# Editing an antibody Fv against a four helix bundle protein

The binder covers a mostly helical surface, with adjoining loops, on a four helix bundle protein from a Gemmatimonadaceae bacterium. The patch mixes hydrophobic side chains with charged ones, chiefly arginine and lysine. None of these binders has been made or assayed; all structures and outcomes are computed.

Target: MADFRKLLVWQRAHEFNIRVSRVATGIRGAQYMSLRSQMARAAASIPANLVEGRRQKTDRQFATYVRISVNSSSELEYHLLTARDLGALSTREFDSLVAELEEIRRMLAGLLRTLESTAHYLAPKLEAGS

Starting binder: VH: QVQLQQSGAELVRPGTSVKISCKASGYTFADYMLGWVKQRPGHGLEWIGDINSLVGLINYNEKFKGKATLTADTSSSTAYMQLSSLTSEDSAVYFCATVNYEGDYWGQGTTLTVSS VL: DIQMTQSSSSFSVSLGDRTTITCKASEDINKYLAWFQQKPGNAPRLLISGASTLETGVPSRFSGSGSGKDYTLSITSLQTEDVATYYCQQLNSILRTFGGGTKLEIK

Predicted starting complex, target first:
Amino acid sequence: MADFRKLLVWQRAHEFNIRVSRVATGIRGAQYMSLRSQMARAAASIPANLVEGRRQKTDRQFATYVRISVNSSSELEYHLLTARDLGALSTREFDSLVAELEEIRRMLAGLLRTLESTAHYLAPKLEAGS
Amino acid sequence: QVQLQQSGAELVRPGTSVKISCKASGYTFADYMLGWVKQRPGHGLEWIGDINSLVGLINYNEKFKGKATLTADTSSSTAYMQLSSLTSEDSAVYFCATVNYEGDYWGQGTTLTVSS
Amino acid sequence: DIQMTQSSSSFSVSLGDRTTITCKASEDINKYLAWFQQKPGNAPRLLISGASTLETGVPSRFSGSGSGKDYTLSITSLQTEDVATYYCQQLNSILRTFGGGTKLEIK
């Protein structure tokens, strides 16, 4: 049984990915095909990278994947904004999706701080370059 | 200032369970892992595991899986360790500890005595 | 899991002497190694992080070195307050592990 299912941020990101996929399917029109695809890809990338990160042996390696999830959350926010500004997504639905995305991002930042504080504080110090 | 305050000493019978608490103050509890360490007299330090319950990250030393259960309540900044099916081998001092960007911090220790 | 070995369980040393405590990892830990001091009745105290970084408030007679699998803690000019048990800990892996400890005693 994969341990990533115990990560609360993964649970929230997975549920959100499903929500975004349904929202994307509801955006009708061939002119929005690329937008739907990019929304779905960015939304799926958030929990997928947490799955990959959780199996890593070191805090440093795990944090690398969490950063990819954080980056994907920013990309998704841009696609949601684009969808709203093109009229494909109502302002009310956009606000709701971004509010949930912001909560997920806060949890990703918390996970990243947890992993990086241990790795950073106890890490060997590098000598300063010239 | 960072402090970790542990619950008091416990004297318990074999086969029972005990729950030790560690209350944190002086830092943002949810941002950091809180770890647990066992020390039997003359046996050194053993890492049991660590937890951050806000994100659901819990790591266990395999030796302590099934023995220790780590939980935390972020609203009260308190971590808990439950030890089950107690034997004399579980008699030890148990420490909670955390590290953040300001330093390494340890609780005062909780002495557990399992006596028939 | 990464095994940490402190080959000596105790040393008897004279005040003022230089003392070296060793710690060996079962695999390369990339200098993710900490040294702790513990006196009876107290929690451990972090002395050295990152194999060689002296923590704030730790006397300069303490130093750490090493790389790969092999690490040392050195105490120059041993003082009475340095009588304690010393532990290494690797932090390269999420599964942290301690060495068995080395107790310093006065002759």

Numbering is sequential along each chain and follows no antibody scheme. Binder residues are marked heavy or light, and unmarked numbered residues belong to the target. Each mutant is made from, and compared with, the parent, meaning the best design so far.

## Light asparagine 30 to glutamate and glutamate 55 to valine

Light Asn30, in CDR-L1, grazes Arg60 and Pro124, while light Glu55, in CDR-L2, just reaches Tyr121. The mutant outperforms the starting design in silico and becomes the parent.

Light Glu30 forms a salt bridge with Arg60, whereas light Val55 still only skims Tyr121. Elsewhere, heavy Asn52 gains packing against Thr114, and heavy Val99 against Leu122. The charge pair is a plausible cause, but neither edit is tested alone.

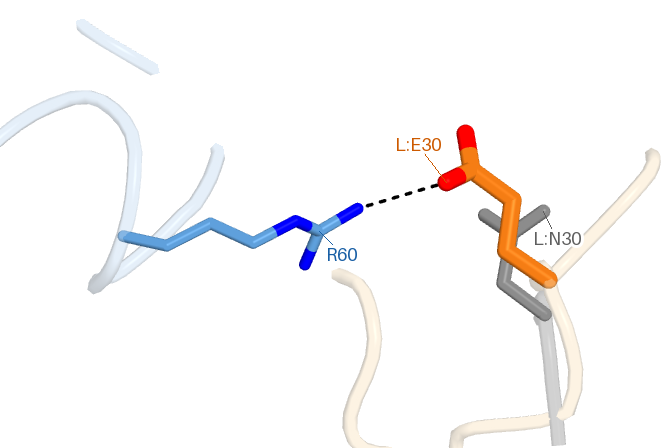
Light asparagine 30 (gray) to glutamate (orange), with target Arg60 (blue). Here and below, any dashes link polar atoms that lie close in one sampled model; the text counts only contacts that most of the models share.

## Light tyrosine 32 to phenylalanine and glycine 50 to arginine

In CDR-L1, light Tyr32 rests against Arg60, Ala123 and Pro124. In CDR-L2, light Gly50 shares a backbone hydrogen bond with Leu122. Together the edits are predicted to diminish binding and are dropped.

Light Phe32 keeps Arg60 and Ala123 but loses Pro124, as does light Lys31. Light Arg50 packs against Pro124 without the backbone bond. Glycine may allow a close approach that arginine obstructs, though the missing tyrosine hydroxyl could also matter.

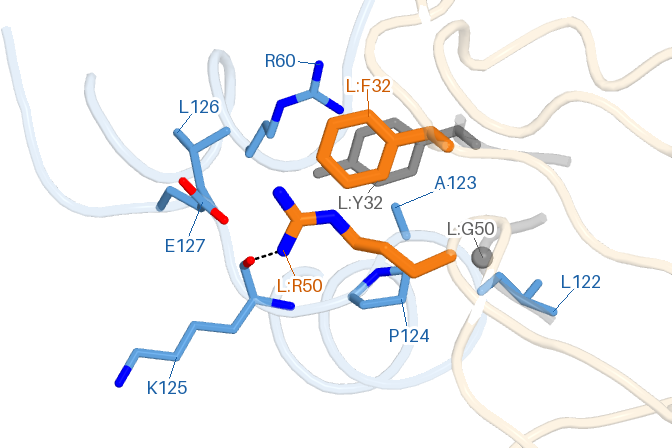
Light tyrosine 32 to phenylalanine and glycine 50 to arginine, with target Arg60 and Leu122 through Glu127.

## Heavy tyrosine 101 to serine

Heavy Tyr101, in CDR-H3, lies against Ser117 and His120. Predicted binding is about the same with serine, so the parent stays. Heavy Ser101 merely brushes Tyr121, which suggests that the ring's contacts add little.

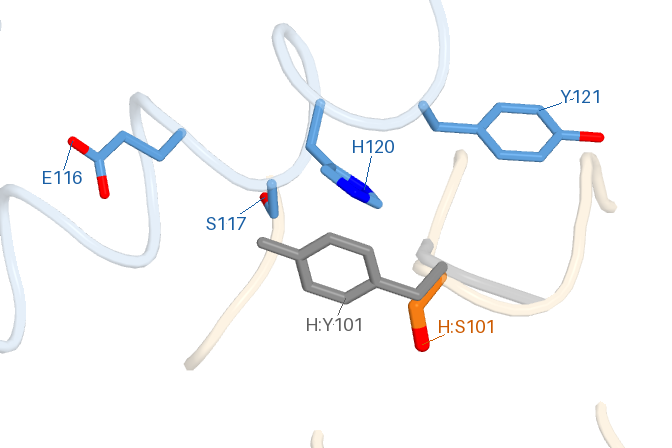
Heavy tyrosine 101 to serine, with target Ser117, His120 and Tyr121.

## Light lysine 31 to glycine

Light Lys31, in CDR-L1, leans on Pro124. The mutant roughly matches the parent in silico and is not kept. Light Gly31 hardly reaches Pro124, and heavy Val99 loses its packing with Leu122, so neither contact appears essential here.

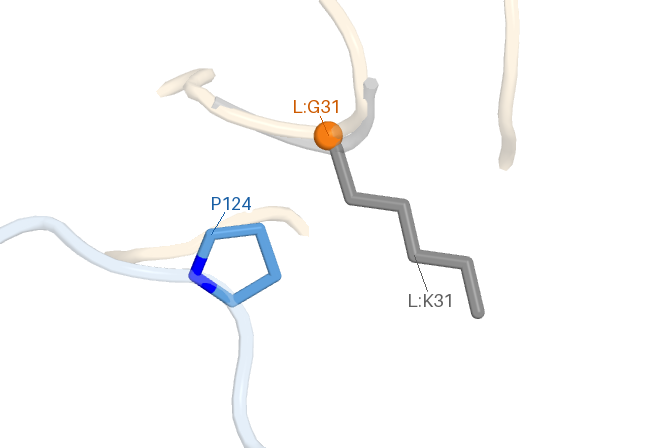
Light lysine 31 to glycine, with target Pro124.

## Light valine 55 to isoleucine

Light Val55 makes only glancing contact with Tyr121. Isoleucine leaves predicted binding essentially unchanged, and valine remains. The longer side chain does pack against Tyr121, but apparently adds too little to matter.

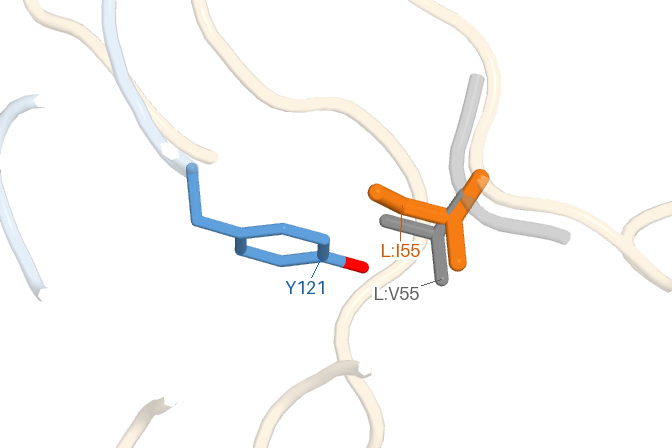
Light valine 55 to isoleucine, with target Tyr121.

## Heavy asparagine 52 to leucine

Heavy Asn52, in CDR-H2, hydrogen-bonds to Thr114 and packs against it. Leucine is predicted to boost binding and is carried forward.

Heavy Leu52 gives up the hydrogen bond but covers both Leu111 and Thr114. Nearby, heavy Leu54 gains contact with Gly110, and heavy Val55 with Val9 and Met107. Heavy Tyr32 loses Ser117, and light Ile94 loses Asp59. A closer fit to this largely nonpolar helical surface probably outweighs the losses.

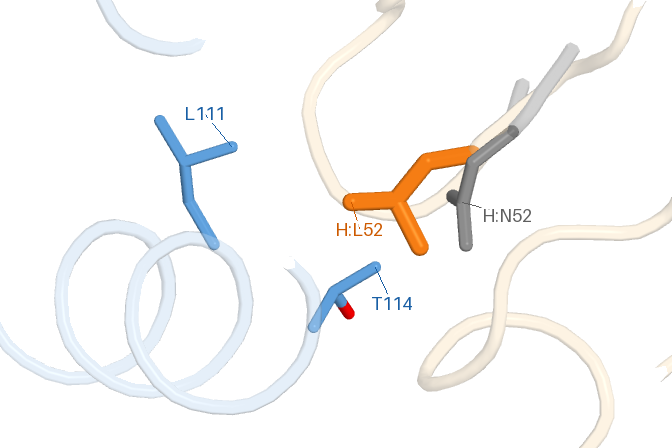
Heavy asparagine 52 to leucine, with target Leu111 and Thr114.

## Light lysine 31 to isoleucine

Light Lys31 still rests on Pro124 in this parent. The mutant performs about equally in silico and is set aside. Light Ile31 has no lasting target contact, again suggesting that this side chain contributes little.

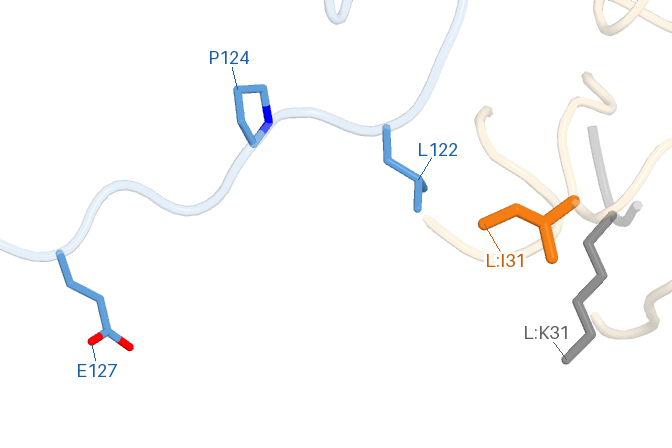
Light lysine 31 to isoleucine, with target Leu122, Pro124 and Glu127.

## Heavy leucine 52 to valine and light threonine 53 to proline

Heavy Leu52 spans Leu111 and Thr114, while light Thr53, in CDR-L2, grazes Lys125. In silico the mutant underperforms by a wide margin, and the parent stands.

Heavy Val52 keeps only Thr114, and light Pro53 still grazes Lys125. Heavy Leu54 loses Gly110, and light Ser49 loses Leu122. Valine seems too short to reach Leu111, and proline may distort its loop; either could contribute.

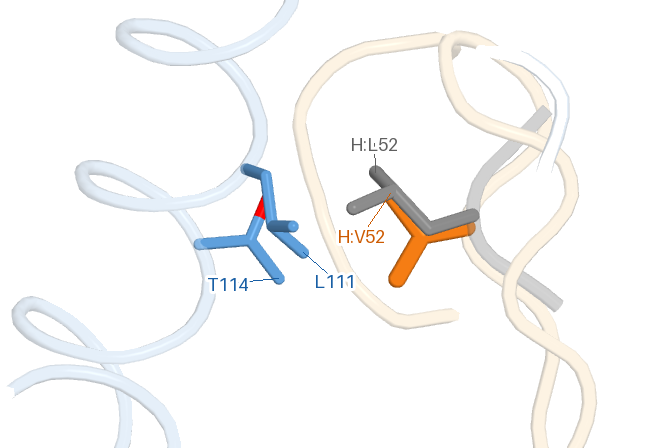
Heavy leucine 52 to valine, with target Leu111 and Thr114.

## Heavy leucine 54 to alanine

Heavy Leu54, in CDR-H2, sits against Met107 and Gly110. Alanine is predicted to diminish binding, so leucine stays. Heavy Ala54 only skims Leu8 and Met107. Glycine leaves a hollow on a helix, and leucine probably fills the one at Gly110 as alanine cannot.

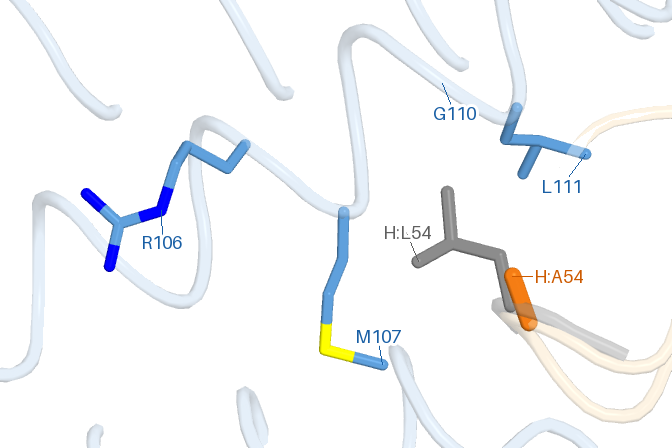
Heavy leucine 54 to alanine, with target Arg106, Met107, Gly110 and Leu111.

## Heavy leucine 57 to tyrosine and glutamate 102 to isoleucine

Heavy Leu57, in CDR-H2, contacts Leu7, Arg54 and Phe62. Heavy Glu102, in CDR-H3, brushes Tyr121. The computed result is about level with the parent, and neither edit is kept.

Heavy Tyr57 holds the same partners and adds Leu111 and Leu115, while heavy Ile102 makes no consistent contact. The extra packing may be worth little, or the two edits may offset each other.

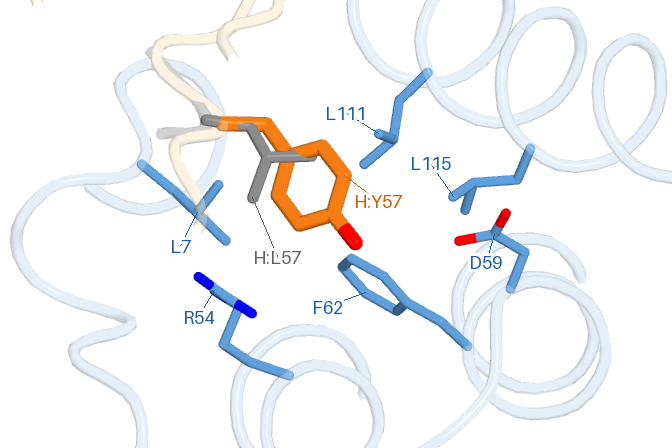
Heavy leucine 57 to tyrosine, with target Leu7, Arg54, Phe62, Leu111 and Leu115.

## Heavy leucine 52 to threonine and light arginine 96 to tyrosine

Heavy Leu52 covers Leu111 and Thr114, and light Arg96, in CDR-L3, forms a salt bridge with Asp59. These edits are predicted to diminish binding sharply and are discarded.

Heavy Thr52, like valine, misses Leu111. Light Tyr96 replaces the salt bridge with a hydrogen bond. Contacts shift in CDR-H1, and light Ile94 stops packing against Lys57 and Thr58. Losing both hydrophobic cover and a charge pair is a likely explanation, though their shares cannot be separated.

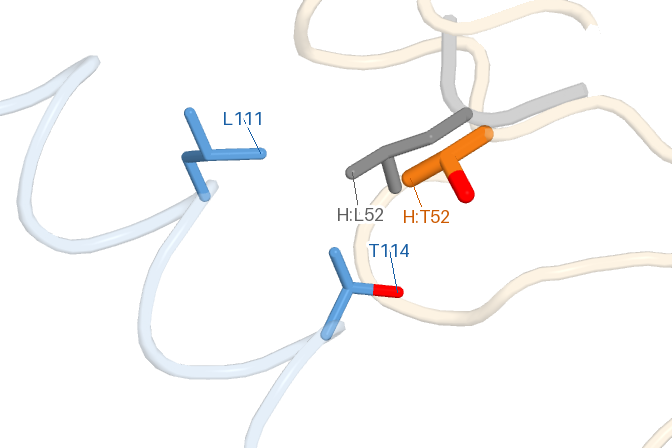
Heavy leucine 52 to threonine, with target Leu111 and Thr114.

## Heavy serine 53 to alanine and light leucine 91 to tyrosine

Heavy Ser53, in CDR-H2, has no stable target contact, and light Leu91, in CDR-L3, scarcely meets Leu122. The mutant outperforms the parent in silico, and both edits are carried forward.

Heavy Ala53 likewise has no stable contact. Light Tyr91 packs against Ala119 and Tyr121, and light Ile94 regains Asp59. The larger ring plausibly fills space where the target helix gives way to a loop, although an indirect effect of the alanine cannot be excluded.

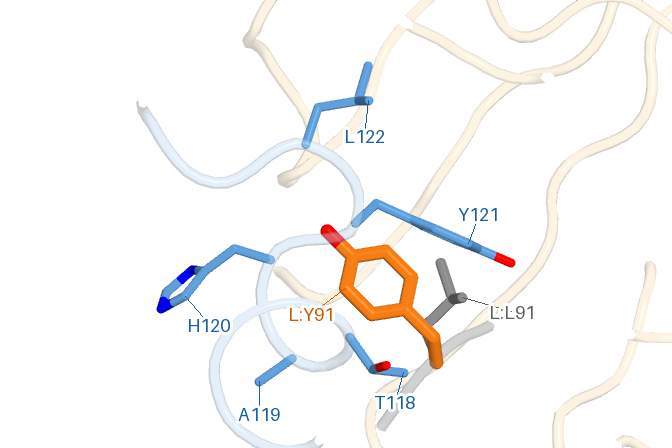
Light leucine 91 to tyrosine, with target Thr118 through Leu122.

## Heavy asparagine 59 to leucine and light asparagine 92 to glutamine

Heavy Asn59, in CDR-H2, hydrogen-bonds to Arg54, as light Asn92, in CDR-L3, does to Arg60. The mutant greatly underperforms in silico, so both asparagines stay.

Heavy Leu59 loses the bond and only grazes Arg54. Light Gln92 still bonds to Arg60, now joined by light Tyr32, but the salt bridge from light Glu30 disappears. Disturbed polar pairing at either arginine could account for the drop.

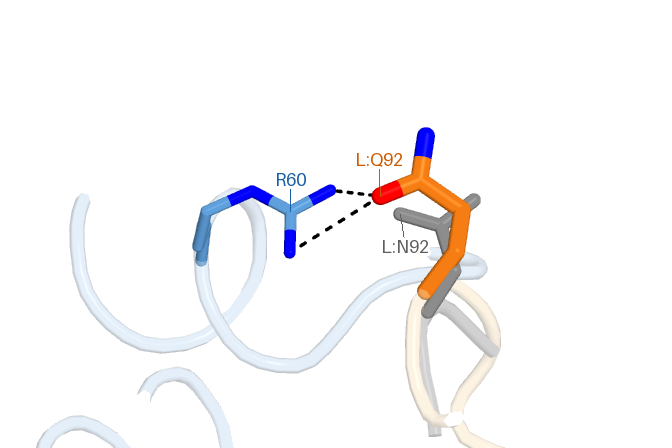
Light asparagine 92 to glutamine, with target Arg60.

## Heavy tyrosine 32 to serine and leucine 54 to tyrosine

Heavy Tyr32, in CDR-H1, has no persistent target contact in this parent, and heavy Leu54 lies over Gly110. The pair is predicted to diminish binding and is not adopted.

Heavy Ser32 also lacks a persistent contact. Heavy Tyr54 hydrogen-bonds to Glu103 and packs against Arg106 and Met107, but leaves Gly110. As with alanine, uncovering that spot may be costly, though the serine could also unsettle CDR-H1.

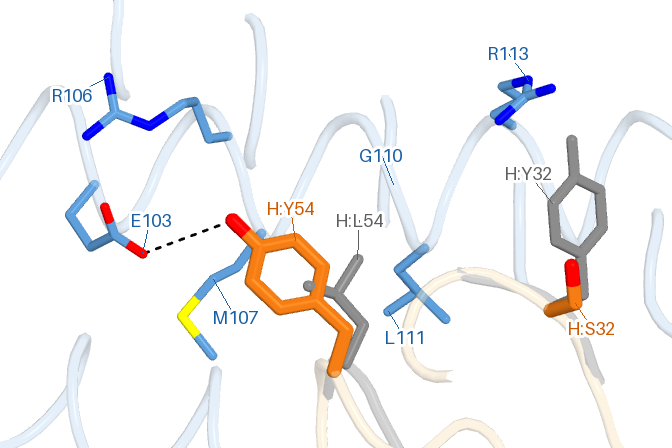
Heavy leucine 54 to tyrosine and tyrosine 32 to serine, with target Glu103, Arg106, Met107 and Gly110.

## The combined edits

The best design carries heavy asparagine 52 to leucine and serine 53 to alanine, with light asparagine 30 to glutamate, glutamate 55 to valine and leucine 91 to tyrosine. It far outperforms the starting design in silico, and its interface is modelled with confidence.

Final binder: VH: QVQLQQSGAELVRPGTSVKISCKASGYTFADYMLGWVKQRPGHGLEWIGDILALVGLINYNEKFKGKATLTADTSSSTAYMQLSSLTSEDSAVYFCATVNYEGDYWGQGTTLTVSS VL: DIQMTQSSSSFSVSLGDRTTITCKASEDIEKYLAWFQQKPGNAPRLLISGASTLVTGVPSRFSGSGSGKDYTLSITSLQTEDVATYYCQQYNSILRTFGGGTKLEIK

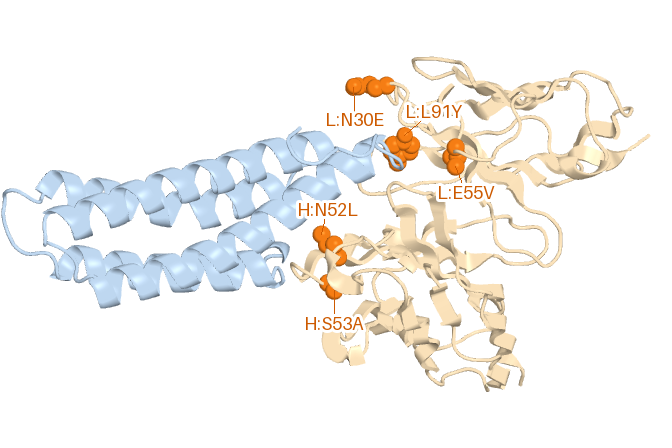
The final complex, with the target pale blue, the binder pale orange and the side chains that differ from the start as orange spheres.

## What the predictions favor

On the helical surface around Gly110, Leu111 and Thr114, the predictions favor aliphatic side chains with enough reach. Leucine at heavy 52 and 54 has the clearest support, each from a single edit. Beside them, heavy Val55 bonds to the backbone of Leu8. Near Ala119 and Tyr121, an aromatic ring at light 91 appears useful.

The target's charges appear to want polar partners: light Glu30 and Asn92 for Arg60, light Arg96 for Asp59, and heavy Asn59 for Arg54. This evidence, like that for light 91, comes from paired edits. Light 31 and heavy 101 tolerate the replacements tried, and light 55 accepts valine or isoleucine.

The predictions argue against shortening either heavy leucine or disrupting those polar pairs. Tyrosine at heavy 54, phenylalanine at light 32, arginine at light 50 and proline at light 53 also warrant caution, although none is tested alone.